The site on this sodium:proton antiporter from Alphaproteobacteria posed a problem of nonpolar recognition. Its largely helical surface is rich in aliphatic and aromatic side chains, with few charged groups to orient a partner. A 74-residue minibinder, which met the site with two helices, was mutated in rounds, each compared with the parent sequence, meaning the best design so far. All structures and binding effects described here were computed, not measured.

Target sequence: MTRLFAWTRLLLIFLRELALATWDTIKAVLGATHKLSPAILAVPLDLRSDAAITLFANMVTLTPGTTSLEVSEDKRTLYVHCLDAPDPEAAIRGMKSSLERAVMEALP

Starting binder sequence: VSEEVRRIIRAAYDAFDAMREMVEAAERIVDDAGGDDEKRELLRDARNSVERSEEFGPFLARKIIRADEERQRA

Backbone model:
Amino acid sequence: MTRLFAWTRLLLIFLRELALATWDTIKAVLGATHKLSPAILAVPLDLRSDAAITLFANMVTLTPGTTSLEVSEDKRTLYVHCLDAPDPEAAIRGMKSSLERAVMEALP
Amino acid sequence: VSEEVRRIIRAAYDAFDAMREMVEAAERIVDDAGGDDEKRELLRDARNSVERSEEFGPFLARKIIRADEERQRA
């Protein structure tokens, strides 16, 4: 029961993040202003297992505008390239509060 | 597999399809307007992400289906 809800929630959160990022890309391309603020984010990981970190990193890369670059040697940080992160701390908080939390609940 | 899990998975695949269609529509608008390479590249990245996410969908679906079947087994 709990595993069913956790995996289903992960799917729904991933779909939401994918849709929002896709829509943001379309708006940027079709809008009057087209400014990107590229950044490399140092995302502190609460995930501890290799499987959970790998899943999270893969899902980040599947999201438009973000690419997982490397997990630090101590497995405490995921480095992510963002095409557009004008507020890097908000982007980090968003990844942690939605996708990372959902992965943690699906793969404890 | 319960009917609710089947509906959720179908809705997810419909959502992937809708996102892909939205990106394709934006690509046509940019191409018709004689858009620049930067706009095309951004849309190509978005298309690739949606298409790869559709390929990832079966992995998530299998996890959900397996969890539902384990819940139903005595």

Target residues are identified as such below; all other residues, and all mutations, belong to the binder.

## Round 1: A26G and D68F

Ala26, in the first helix, rested against target Ile26, while Asp68, in the second, grazed target Leu4. For the A26G/D68F variant, the predicted affinity declined. Phe68 packed against target Leu4, but Gly26 kept little contact. Losing a methyl group and some helix stability may have outweighed the new packing.

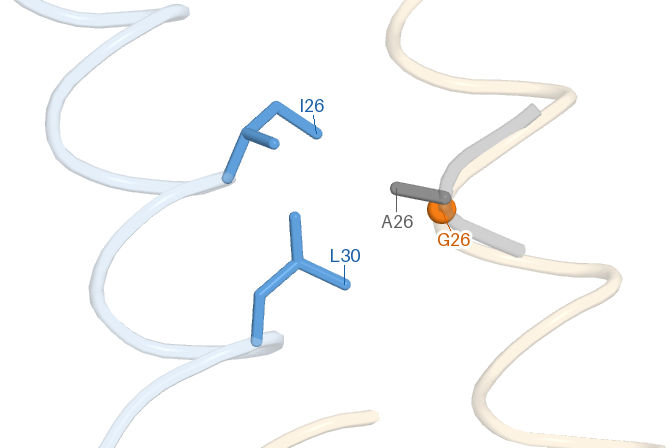
A26G is shown with target Ile26 and Leu30, the old side chain in gray, the new in orange and target residues in blue. Dashes in these pictures mark polar contacts in a single prediction; some don't hold up in repeat predictions, and the text doesn't count them.

## Round 2: M22F and S49W

Met22 in the first helix lay against target Trp23 and Ile26, and Ser49 in the second against the target's loop residue Pro64. All told, the M22F/S49W variant was predicted to bind far more weakly. Trp49 reached target Pro64, Gly65 and Leu83, but Phe22 only brushed target Ile26, and the salt bridge from Glu70 to target Arg3 disappeared. Either rigid ring may have disturbed the binder's seating.

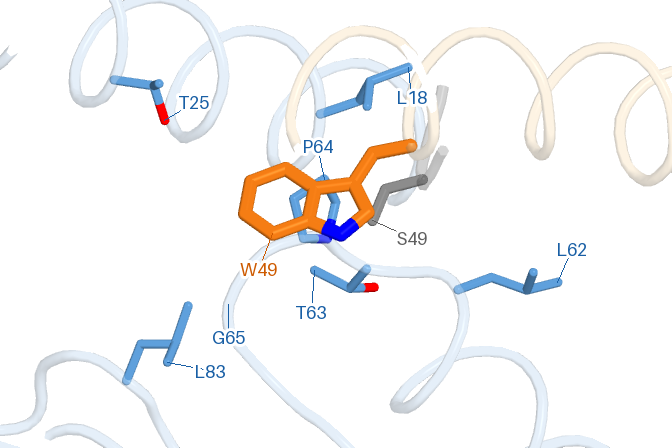
S49W is shown with target Leu62, Pro64, Gly65 and Leu83.

## Round 3: F16T and F59R

Phe16 in the first helix contacted target Phe14, Leu15 and Leu18, and Phe59 in the second met target Trp7. When introduced together, F16T and F59R impaired predicted binding. Thr16 scarcely reached the target and Arg59 made no stable contact, suggesting that these polar replacements left nonpolar surface uncovered.

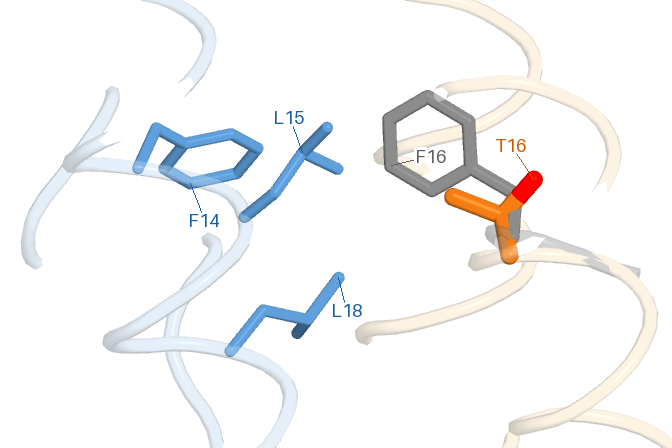
F16T is shown with target Phe14, Leu15 and Leu18.

## Round 4: K63M

Lys63, in the second helix, lay against target Trp7. The computed consequence of K63M was preserved binding, and the mutation was not retained. Methionine met the same ring, probably much as the hydrocarbon portion of lysine had.

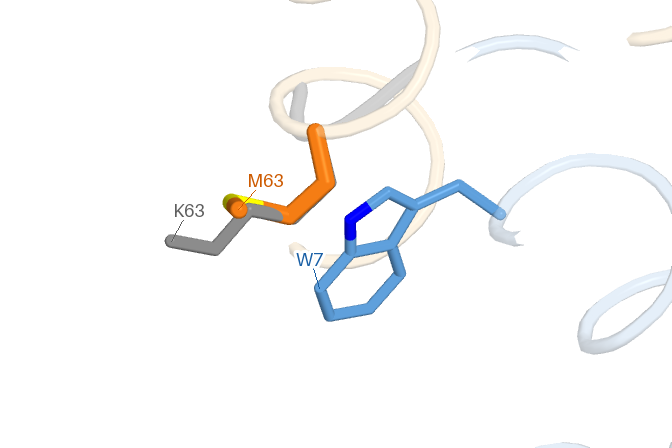
K63M is shown with target Trp7.

## Round 5: S49N

Ser49 adjoined target Pro64. Within the binder, the S49N change did not appreciably alter modelled affinity. Asn49 kept that contact and added target Leu62, while Leu60 gained target Met59, but these additions were apparently worth little.

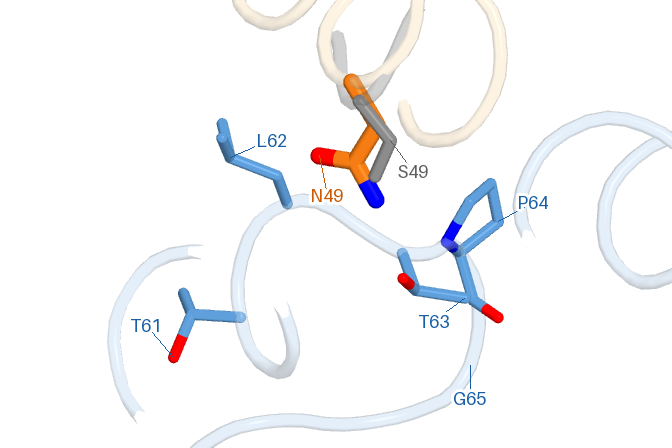
S49N is shown with target residues Thr61 through Gly65.

## Round 6: D45N and K63M

Asp45 in the second helix skimmed target Leu83, and Lys63 contacted target Trp7. For the D45N/K63M variant, predicted affinity held steady. Met63 kept the ring contact, and Asn45 and Ser49 formed hydrogen bonds to the backbone of target Gly65 and Leu62, respectively. Such bonds may only have repaid the cost of displacing water.

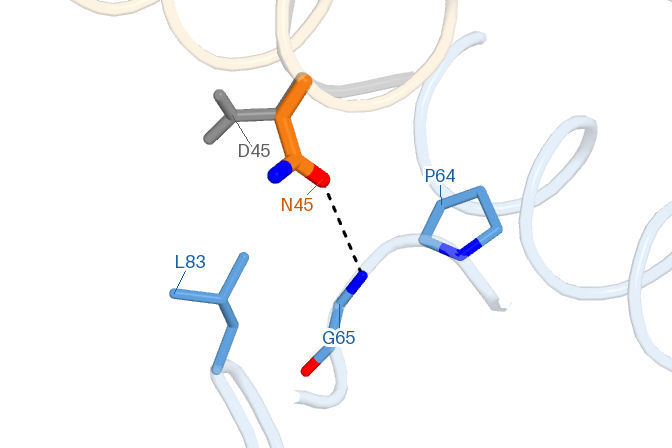
D45N is shown with target Pro64, Gly65 and Leu83.

## Round 7: S49Q and R71A

Ser49 met target Pro64, and Arg71, near the end of the second helix, leaned on target Leu4. Overall, the S49Q/R71A variant was computed to bind more weakly. Gln49 stayed on the proline, but Ala71 only grazed target Met1, and Ala46 lost target Thr25. Removing arginine's long chain was a plausible cause, although neither mutation was tested alone.

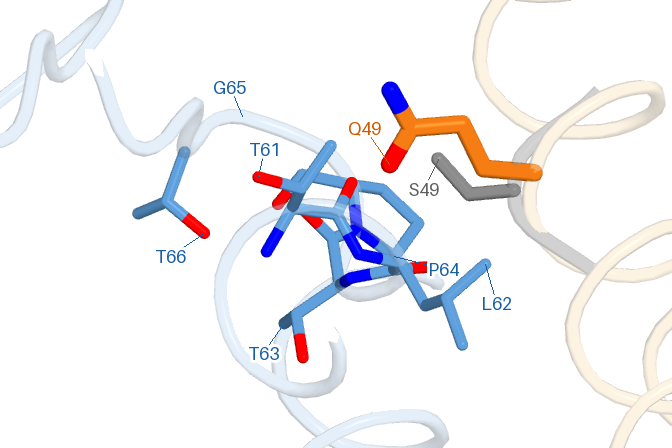
S49Q is shown with target residues Thr61 through Thr66.

## Round 8: I29Y and D68V

Ile29, late in the first helix, contacted target Leu30, while Asp68 lightly touched target Leu4. Introducing I29Y and D68V severely impaired predicted binding. Both new side chains packed against those same partners, but Ala26 lost target Ile26. Tyrosine may have wedged the helices apart, though the contacts did not explain so large a decline.

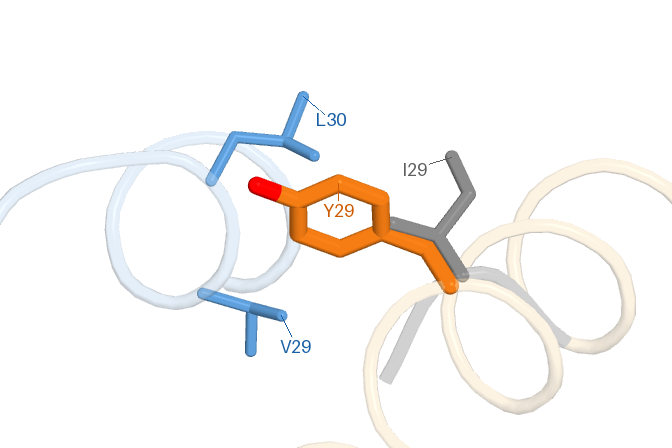
I29Y is shown with target Val29 and Leu30.

## Round 9: S53A and K63M

Ser53, midway along the second helix, faced target Phe14, and Lys63 met target Trp7. The predicted consequence of S53A with K63M was strengthened binding, and both entered the parent sequence, until then unchanged. Ala53 contacted target Leu18 as well as Phe14, while Met63 remained on the tryptophan. Because K63M alone had been neutral, the gain probably came from alanine, which favors helices and avoids burying a hydroxyl among nonpolar groups.

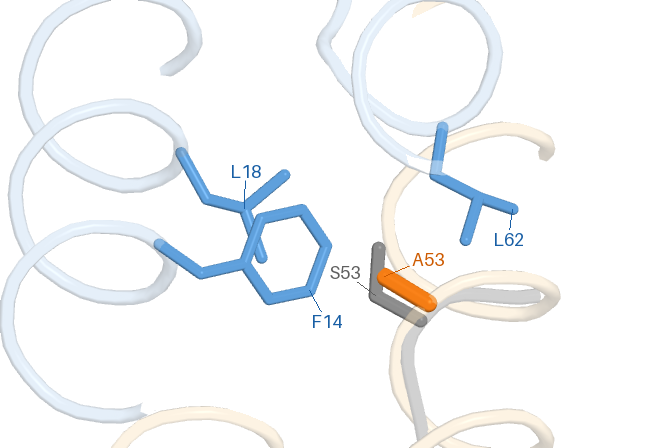
S53A is shown with target Phe14, Leu18 and Leu62.

## Round 10: M63F

The newly adopted Met63 rested on target Trp7. Within the binder, the M63F change decreased predicted affinity. Phe63 held that contact, but Phe59 lost its own, suggesting that the two rings competed for one tryptophan.

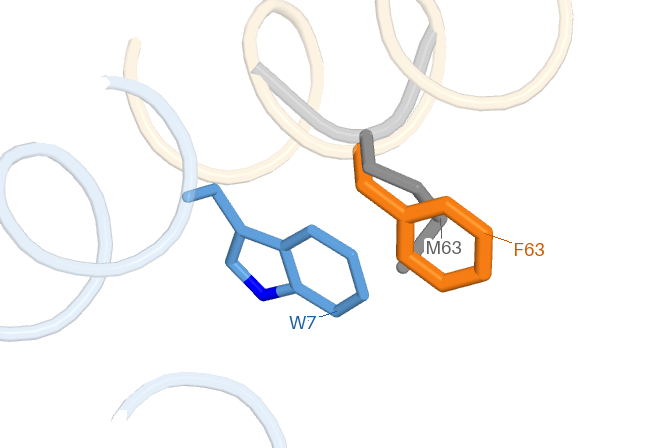
M63F is shown with target Trp7.

## Round 11: R52M and F59W

In the second helix, Arg52 brushed target Leu62 and Phe59 contacted target Trp7. For the R52M/F59W variant, computed affinity fell. Met52 packed against target Leu62, and Trp59 spanned target Trp7 and Leu55, so the contacts offered no clear explanation.

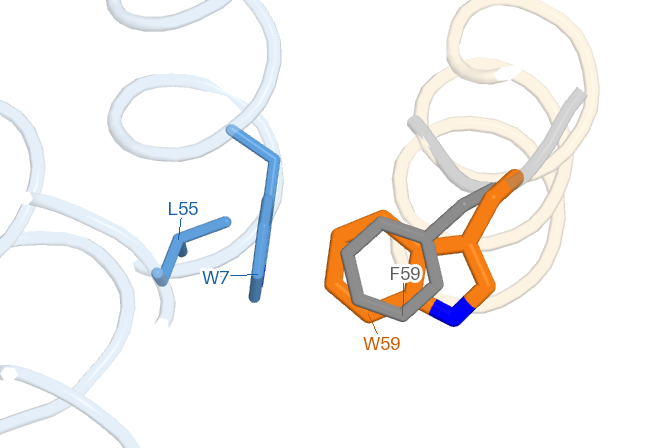
F59W is shown with target Trp7 and Leu55.

## Round 12: A26M

Ala26 sat against target Ile26. On balance, the A26M variant was predicted to bind more weakly. Met26 extended to target Leu30, which Ile29 then no longer contacted. The longer chain seemed to displace a neighbor instead of filling empty space.

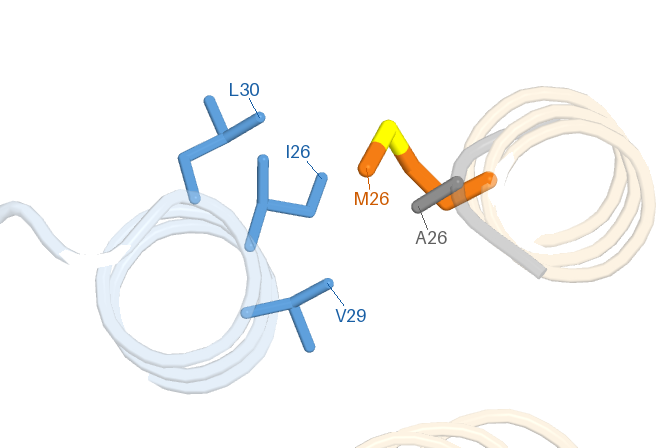
A26M is shown with target Ile26, Val29 and Leu30.

## Round 13: M19I

Met19, in the middle of the first helix, contacted target Leu18 and Ala19. When introduced into this binder, M19I improved predicted binding, and it was carried forward. Ile19 kept both partners and added target Thr22. Ala15 gained target Leu15 and Phe16 gained target Leu11, although Ala46 lost target Thr25. The compact, branched side chain probably let the first helix settle more snugly.

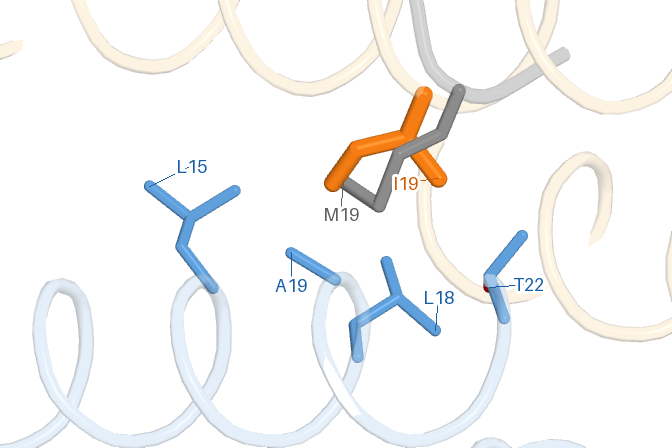
M19I is shown with target Leu15, Leu18, Ala19 and Thr22.

## Round 14: A46L and S49N

Ala46 and Ser49, a turn apart in the second helix, both touched target Pro64. The modelled consequence of A46L with S49N was stronger binding, and both joined the parent sequence. Leu46 bridged target Thr22, Thr25, Ile26 and Pro64, while Asn49 stayed on the proline and hydrogen-bonded to the backbone of target Leu62. Since S49N had been neutral in an earlier parent, leucine filling the space between the target's helix and loop was the likelier cause, though the two may have cooperated.

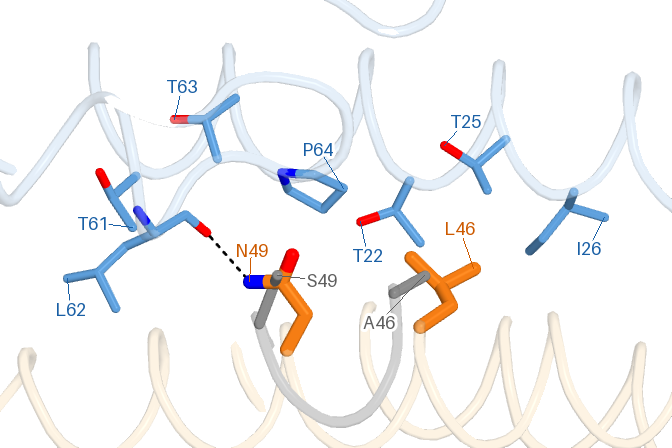
A46L and S49N are shown with target Thr22, Thr25, Ile26, Leu62 and Pro64.

## Round 15: F16L and R52V

Phe16 now contacted target Leu11, Phe14, Leu15 and Leu18, whereas Arg52 hardly reached target Leu62. The F16L/R52V change sharply decreased the binder's predicted affinity. Val52 packed against target Leu62, but Leu16 retained only target Leu15, and Val5, Ala15 and Phe59 lost contacts. As in round 3, removal of the ring at position 16 was a likely cause, but was not isolated.

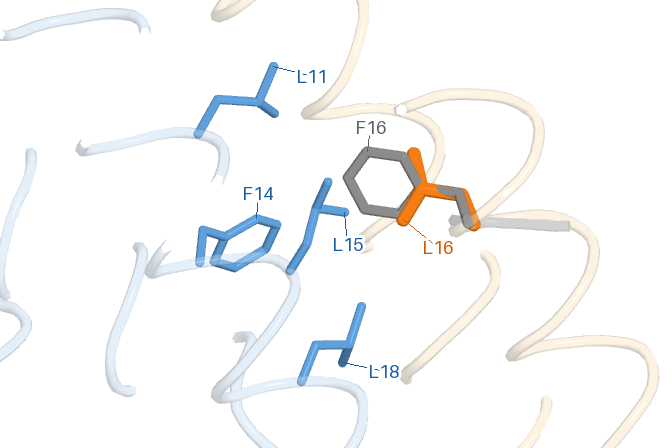
F16L is shown with target Leu11, Phe14, Leu15 and Leu18.

## Round 16: F56Q and L60F

In the second helix, Phe56 covered target Leu55, Met59 and Leu62, and Leu60 met target Trp7 and Leu11. For the F56Q/L60F variant, predicted affinity stayed about level, and the parent sequence was kept. Gln56 held only target Leu62, while Phe60 added target Leu10, Phe14 and Met59. Packing gained at one position may have offset that lost at the other.

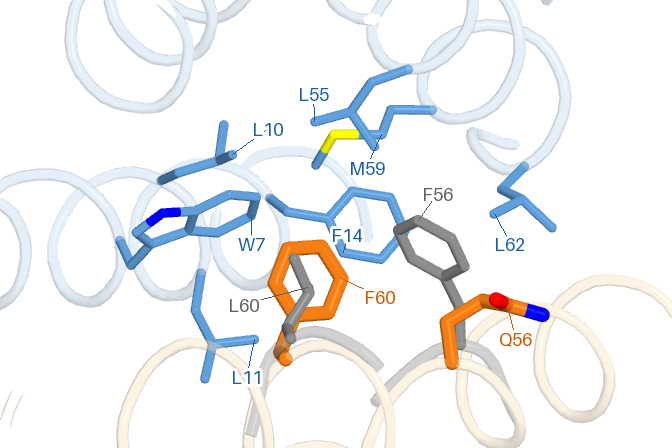
L60F and F56Q are shown with target Trp7, Leu10, Leu11, Phe14, Leu55, Met59 and Leu62.

## Round 17: I19A and I64F

Ile19 contacted target Leu18, Ala19 and Thr22, and Ile64 in the second helix met target Trp7, Thr8 and Leu11. All told, the I19A/I64F variant was expected to bind far more weakly. Phe64 added target Leu4, but the binder's Ala19 merely grazed target Thr22, and Asn49 lost its hydrogen bond. A cavity at position 19, crowding at 64, or both could have been responsible.

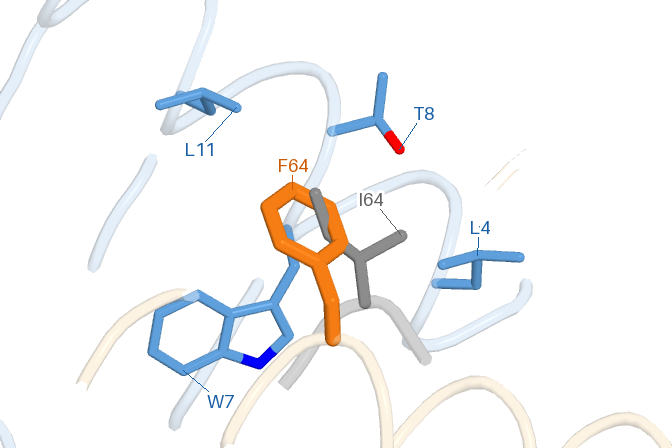
I64F is shown with target Leu4, Trp7, Thr8 and Leu11.

## Round 18: F16M and A26S

Phe16 lay among target Leu11, Phe14, Leu15 and Leu18, and Ala26 against target Ile26. Introduced together, F16M and A26S impaired computed binding. Ser26 kept its partner, but Met16 contacted only target Leu15. A flexible chain apparently could not replace the broad ring, although the hydroxyl at position 26 may also have carried a cost.

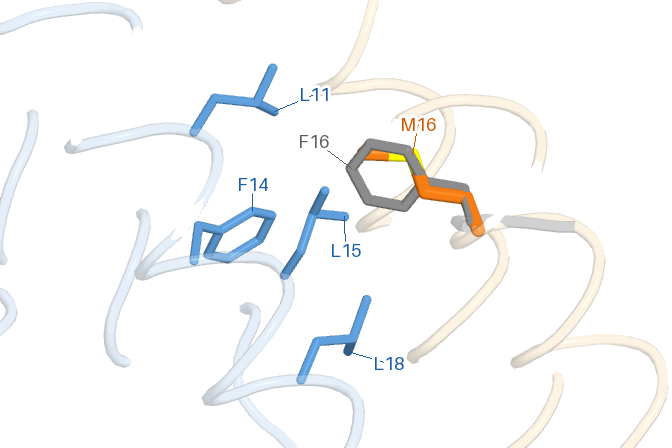
F16M is shown with target Leu11, Phe14, Leu15 and Leu18.

## Round 19: I8V and A12G

Early in the first helix, Ile8 met target Thr8 and Ala12 met target Leu11. The predicted consequence of I8V with A12G was essentially preserved binding, and neither was adopted. Both smaller residues made only glancing contacts, suggesting that this stretch contributed little.

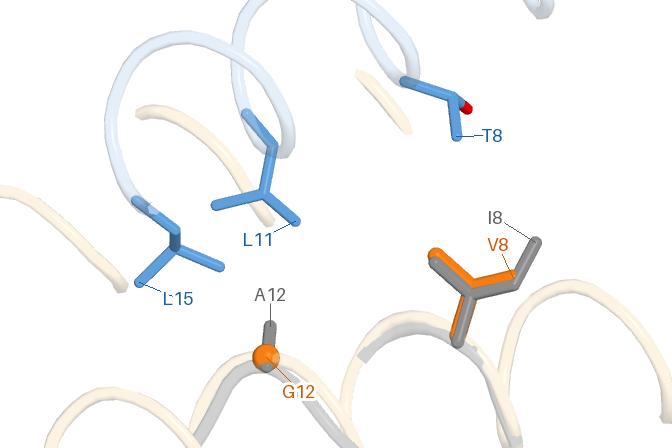
I8V and A12G are shown with target Thr8, Leu11 and Leu15.

## The resulting design and the target's preferences

The best design came from round 14 and carried M19I, A46L, S49N, S53A and K63M. It was predicted to bind far better than the starting binder, with a confidently modelled interface.

Final binder sequence: VSEEVRRIIRAAYDAFDAIREMVEAAERIVDDAGGDDEKRELLRDLRNNVERAEEFGPFLARMIIRADEERQRA

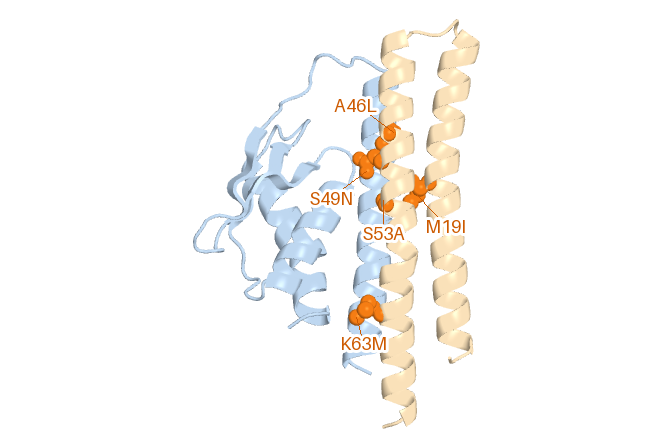
The whole final complex is shown with the target in pale blue, the binder in pale orange and side chains that differ from the start as orange spheres.

The predictions favored a nonpolar core with closely matched side-chain sizes. This meant an aromatic Phe16 among target Leu11, Phe14, Leu15 and Leu18, a branched Ile19 reaching target Thr22, Leu46 between the target's helix and loop, and a small Ala53 against target Phe14 and Leu18. Phe59, Leu60, Met63 and Ile64 surrounded target Trp7, with lysine serving about as well as methionine at position 63. Phe56 covered target Leu55, Met59 and Leu62, though glutamine was tolerated there alongside Phe60. Polar contacts lay at the margins, where Asn49 bonded to the target backbone and Glu70 paired with target Arg3.

The predictions disfavored methionine in place of the small Ala26 and phenylalanine at position 63, each of which cost a neighbor its contact. Variants that replaced Phe16, Met22, Ile29, Phe59 or Arg71, or shortened Ile19, also fared worse, although always with a second mutation present. Extra contacts or hydrogen bonds were not enough in themselves; the predicted gains came with aliphatic side chains that fitted the space available.